The target was large ribosomal subunit protein uL13 from Prochlorococcus marinus: MNKTITPSLETIERNWFLVDAKDKTLGRLATEIATVLRGKNKPTFTPHLDTGDFVIVVNAEKVEVTGKKASQKLYRRHSGRPGGMKIEKFESLQERIPERIIEQAVKGMLPHNSLGRQQFKKLKVYKGADHPHAAQNPVLLNS

The starting nanobody, numbered sequentially along its chain, was: DVQLVESGGGLVQPGGSLRLSCAASESLSSDWVLAWYRQGPGEQRELVAVIFPFDITEYADSVKGRFTISRDNAKNMVYLLMSNLRPEDTAVYYCNRALWEPWGQGTQVTVSS

Modelled complex:
């Protein structure tokens, strides 16, 4: 005897997954993450409801980034002070905030609306090997 | 919703070149992940090339060194420059945002002597 499950935000079971970015290409990594965040890997997936899971990414500093054009492009950032616009090369951005590279790639694969912003909030990216989510009992996402 | 329309396909001899174009119905965002896919006869659709924020690019191993993805946000265009084409590159080529549905009609590329 089986019941059809109709998901709602309050009844959605959300799991936690751990992904090691070390020696993975950005494209493979971001695709795996976005698929989990969107819930497309789950039988309860619906296109207008956030059924996805949480993803913890560690070792963001060790993700493989290819393409010479990306390494040569200049990027602007705001320092938080009046007149504080800064310009830096991609390599400097990657050294300073490697989490941003992964976050932006994943965000670019999510809906650009309130649903996508909700899904993006479930992504937790860390530069090194440590993260503060042990209590959630994350399961290693096999790759 | 943005619409992406592919063009530039055709019949080409092995070793030849083609440039595929993908026109967007509205302004492209530099934050989007844009990609070219292809589907050969009786095969599943596969990723060919992808361009990420910060213009990072990645390619399928089968096309690495022969294909180049690029975009021109001012013209709302995504391109796939294909060189040294082989018969196994014969497919319908699709442009889309990564992990997005629905798909356009695609553009046929046929590599035949």

All structures and outcomes here are computed predictions, not laboratory measurements.

## Mutant 1: position 97

The mutant with R to E at position 97 behaved, in prediction, as a severely compromised binder. R97, in CDR3, had only grazed the target's G108, L110 and H112, yet the mutant could not be docked reliably. Those faint contacts hardly explain the loss, though a negative charge may suit this spot poorly.

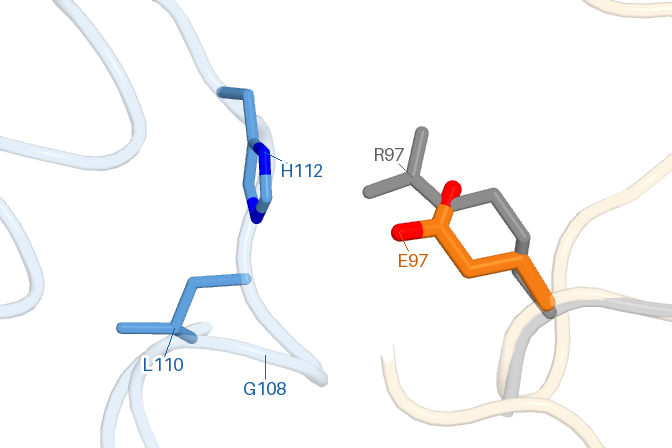
R to E at position 97, overlaid on the earlier pose near target G108, L110 and H112, with the old side chain gray, the new one orange and target residues blue. Each close-up shows one of several predicted models, with close polar atoms joined by dashes; the text counts only contacts that most of the models share.

## Mutant 2: position 58

With E to G at position 58, the binder was predicted to grip the target far worse. E58, in CDR2, had hydrogen-bonded to the backbone of target L26 and G27. Glycine has no side chain to do this, which may be why no dependable pose emerged.

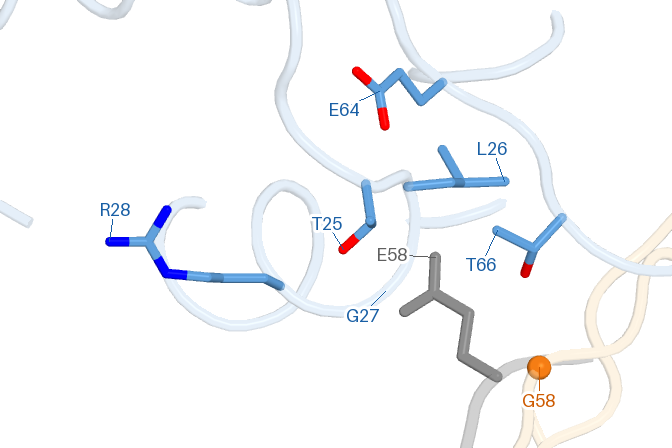
E to G at position 58, near target L26, G27 and R28.

## Mutant 3: positions 53, 56 and 100

Changing P to A at position 53, I to F at 56 and W to M at 100 sent predicted binding sharply down. P53 had rested against target Q104, I56 against L26, V65 and F90, and W100 against P111. The mutant's placement was uncertain, and no single edit could be blamed.

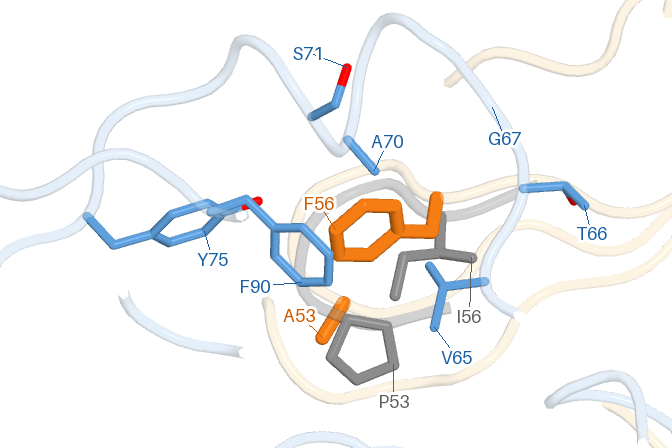
I to F at position 56 and P to A at 53, overlaid on the earlier pose near target V65, Y75 and F90.

## Mutant 4: position 54

Judged against the baseline, still the starting design, F to E at position 54 conferred greatly diminished predicted binding. F54, in CDR2, had nestled among target Y75, F90, L93, I101 and Q104, its backbone hydrogen-bonding to Y75. Burying a charge in this largely hydrophobic pocket would be costly, and the mutant found no convincing pose.

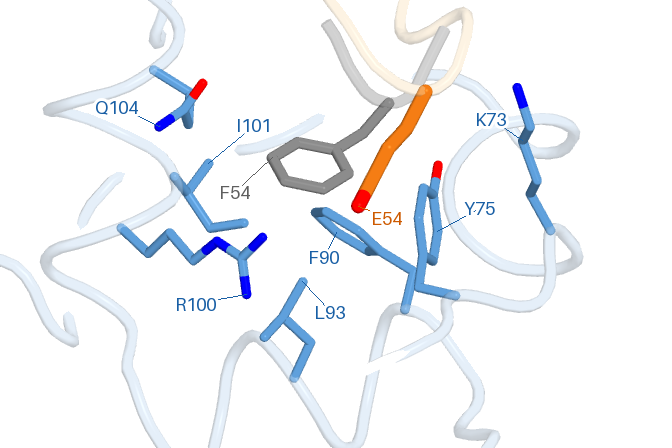
F to E at position 54, overlaid on the earlier pose among target Y75, F90, L93 and I101.

## Mutant 5: positions 32, 33 and 54

Together, W to M at position 32, V to W at 33 and F to L at 54 made the modelled binder stick far less tightly. In CDR1, W32 had packed against and hydrogen-bonded to target H112, while V33 lay against A105, G108 and M109. Tryptophan may have crowded that helix, or leucine underfilled the F54 pocket, but no reliable pose was available to tell.

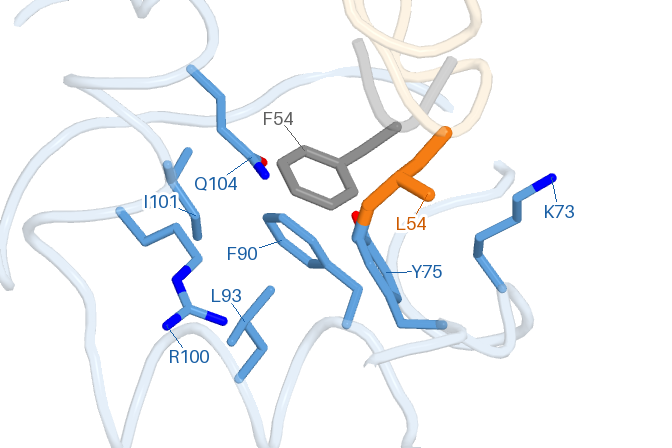
F to L at position 54, among target Y75, F90, L93 and I101.

## Mutant 6: position 54

The mutant with F to R at position 54 was predicted to be a much poorer binder, with no settled position on the target. Both charges had now failed in the pocket around target F90, L93 and I101, suggesting a need for a nonpolar side chain.

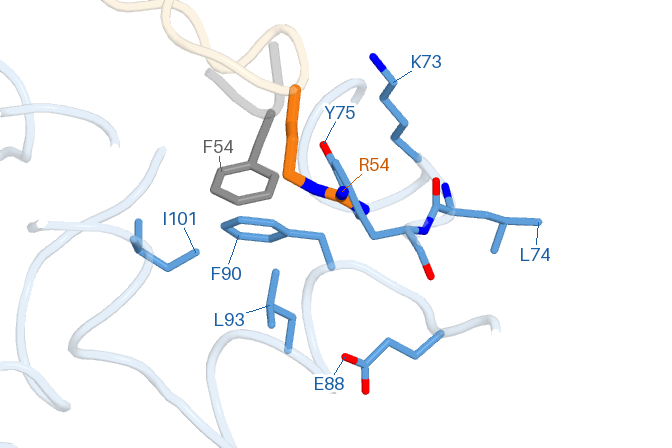
F to R at position 54, overlaid on the earlier pose near target Y75, F90 and L93.

## Mutant 7: positions 54, 97 and 100

With F to D at position 54, R to W at 97 and W to Y at 100, the computed grip was far worse. No trustworthy pose remained. Aspartate again brought charge to the hydrophobic pocket, although the edits beside target H112 and P111 may also have contributed.

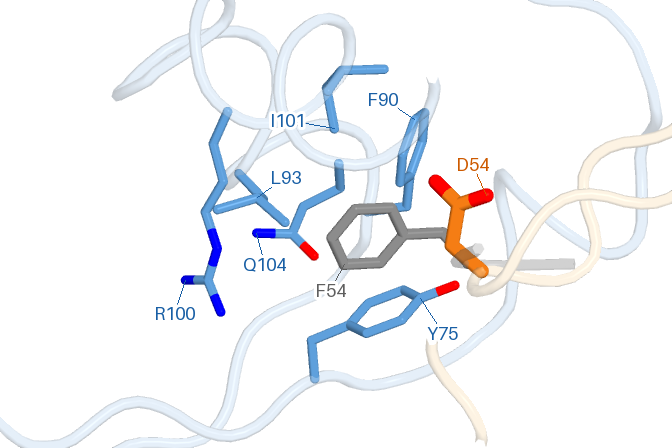
F to D at position 54, overlaid on the earlier pose among target Y75, F90, L93 and I101.

## Mutant 8: position 32

When W was changed to Y at position 32, predicted binding went up. Tyrosine kept the packing against target H112 but lost tryptophan's hydrogen bond to it, so the contacts do not explain the gain. The smaller ring may simply have fitted more easily. This mutant became the baseline.

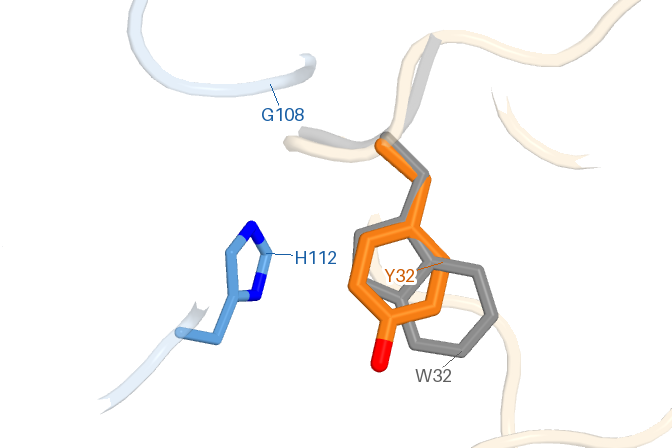
W to Y at position 32, beside target G108 and H112.

## Mutant 9: positions 31, 32 and 98

Relative to the new baseline, D to G at position 31, Y to D at 32 and A to L at 98 conferred improved predicted binding. G31 still brushed target Q104 and G108, but no longer H112. D32 traded packing on H112 for a hydrogen bond, and L98 offered target M109 a larger hydrophobic partner than alanine had.

Elsewhere, the binder's R97 gained packing against H112, and its W100 against target R38. CDR3 may have seated more snugly, though no edit could be credited alone. All three were carried into the baseline.

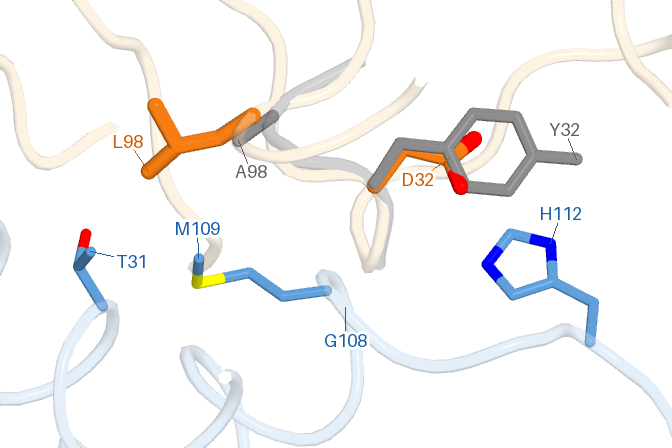
Y to D at position 32 and A to L at 98, near target M109 and H112.

## Mutant 10: positions 53, 55 and 97

Combining P to R at position 53, D to S at 55 and R to K at 97 was predicted to loosen binding greatly, leaving the pose unresolved. In this baseline, P53 touched target Q104 and A105, D55 formed a salt bridge with K73, and R97 hydrogen-bonded to H112 and the backbone of G108 and L110. Serine cannot form a salt bridge, and lysine lacks arginine's broad spread of hydrogen-bond donors, but their effects were not separated.

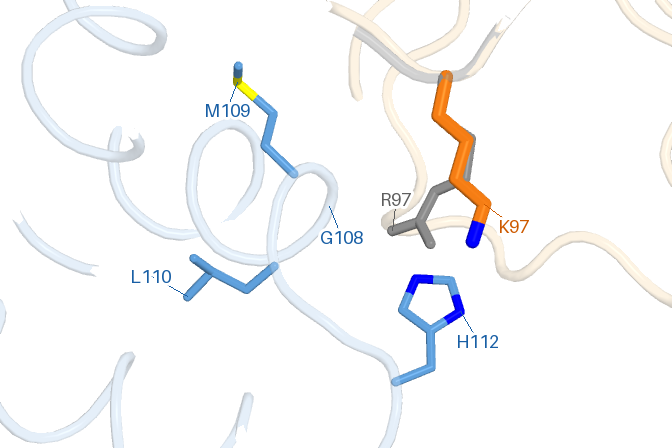
R to K at position 97, overlaid on the earlier pose near target G108, L110 and H112.

## Mutant 11: position 97

The mutant with R to Y at position 97 behaved as a heavily compromised binder in the model. Tyrosine made no lasting contact where arginine had engaged target G108, L110 and H112, and the binder's W100 lost its packing against target R38. Arginine's hydrogen bonds therefore seemed to help position the rest of CDR3.

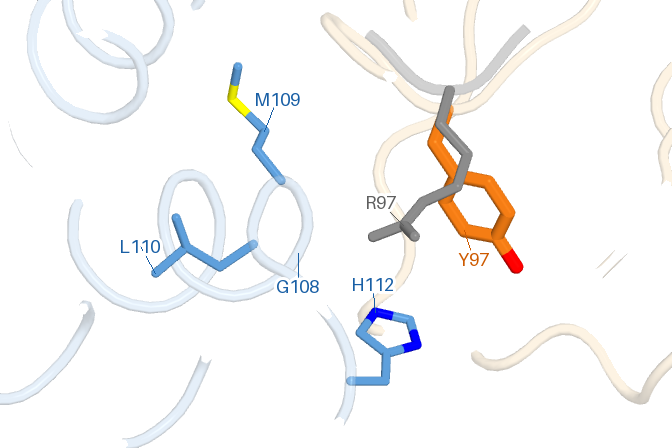
R to Y at position 97, near target G108, L110 and H112.

## Mutant 12: positions 97, 98 and 99

With R to Y at position 97, L to F at 98 and L to R at 99, the binder was expected to grip worse than the baseline. Y97 again made no stable contact, and W100 again lost target R38. F98 still met target M109, while R99 kept leucine's packing on T31 and M109 but not its backbone hydrogen bond to R38. The drop was milder than with Y97 alone, hinting at some compensation that the contacts do not explain.

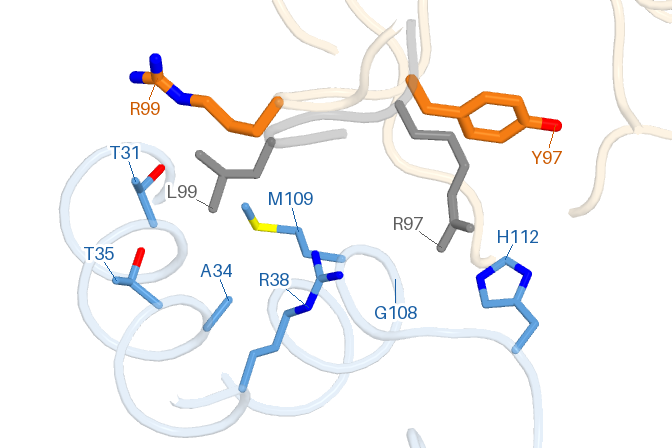
L to R at position 99 and R to Y at 97, near target T31, R38, M109 and H112.

## Mutant 13: positions 32, 55 and 100

Changing D to N at position 32, D to R at 55 and W to E at 100 made predicted binding fall steeply, with no credible pose. D32's bond to target H112 was at stake, and R55 probably faced repulsion from target K73. W100 had lain against R38, L110 and P111 and hydrogen-bonded to the M109 backbone, a role glutamate could hardly fill. Any of these edits might have mattered.

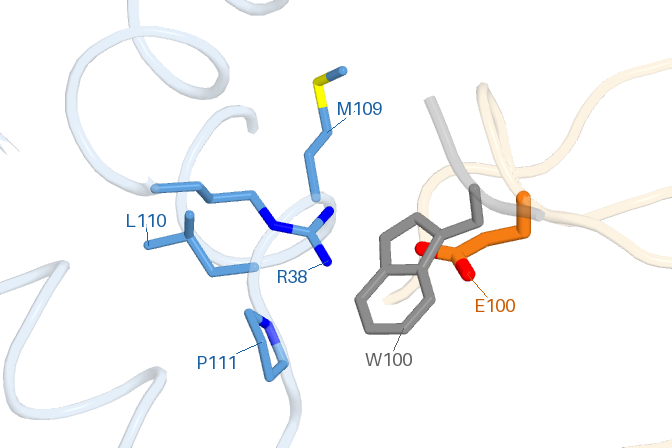
W to E at position 100, near target R38, M109, L110 and P111.

## Mutant 14: positions 58, 97 and 100

Against the baseline, E to F at position 58, R to D at 97 and W to M at 100 conferred much weaker computed binding. The mutant could not be placed with confidence. It gave up the side chains that bonded to the target backbone at L26 and G27, G108 and L110, and M109, so the losses may have compounded.

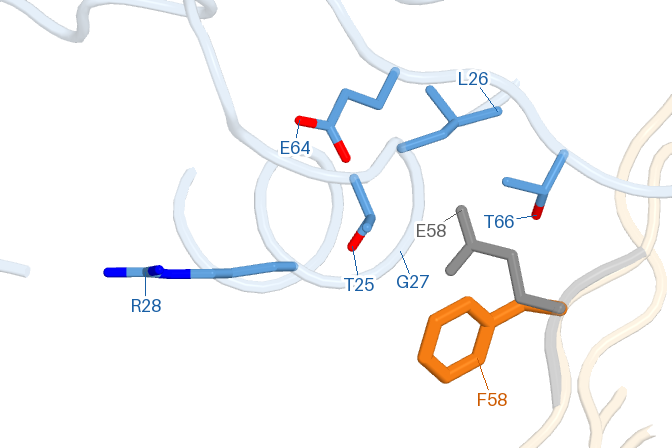
E to F at position 58, overlaid on the earlier pose near target L26, G27 and R28.

## Mutant 15: position 33

Put simply, V to P at position 33 made the binder stick far less tightly in prediction. Valine had fitted against target A105, G108 and M109, whereas the mutant had no well-defined pose. Proline restricts the backbone and lacks an amide hydrogen, so it may have distorted CDR1.

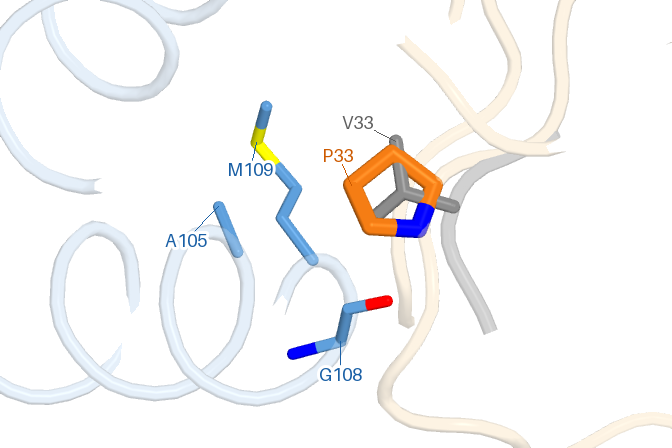
V to P at position 33, overlaid on the earlier pose beside target A105, G108 and M109.

## Mutant 16: positions 33, 53 and 54

The mutant with V to M at position 33, P to Y at 53 and F to I at 54 was modelled as a far weaker binder, with its placement in doubt. Larger residues at 33 and 53 may have crowded the target helix around A105. Isoleucine also removed the ring from the pocket at target Y75 and F90, so the cause remained open.

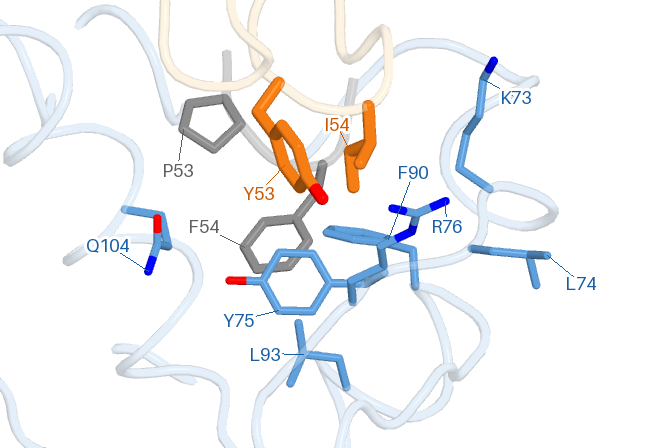
F to I at position 54 and P to Y at 53, near target Y75, F90 and Q104.

## The resulting design

Mutant 9 was the best overall, carrying D to G at position 31, W to D at 32 and A to L at 98. It was predicted to bind far better than the starting design, with moderate confidence in its interface.

Its sequence was: DVQLVESGGGLVQPGGSLRLSCAASESLSSGDVLAWYRQGPGEQRELVAVIFPFDITEYADSVKGRFTISRDNAKNMVYLLMSNLRPEDTAVYYCNRLLWEPWGQGTQVTVSS

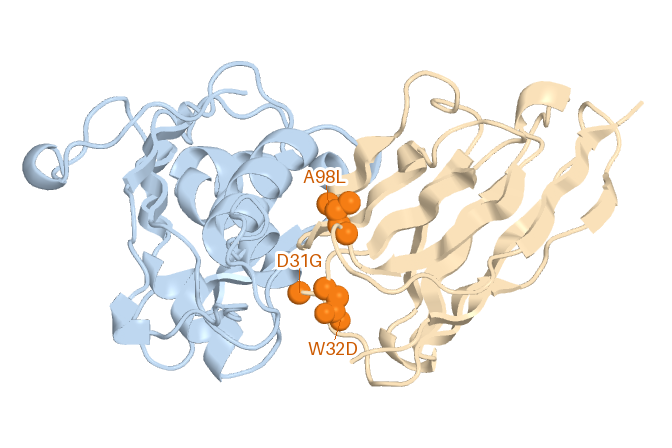
The whole final complex, with the target pale blue, the binder pale orange and side chains that differ from the start as orange spheres.

## What the target wants

The predictions favor a nonpolar side chain at binder position 54, with phenylalanine the best seen, in the pocket of target Y75, F90, L93 and I101. They also favor hydrogen bonds to the target backbone, from E58 to L26 and G27 and from R97 to G108 and L110, and valine at 33 against the helix bearing A105. Single edits support each of these.

With less direct evidence, they favor hydrophobic packing from the binder's F52, P53, I56, L98, L99 and W100, and an acidic residue at 55 facing target K73. Position 32, beside target H112, had room for change: tyrosine outperformed tryptophan, and the best design paired aspartate there with G31 and L98.

The predictions argue against charge at 54, proline at 33, removing the side chain at 58, and replacing R97, even where its contacts look slight.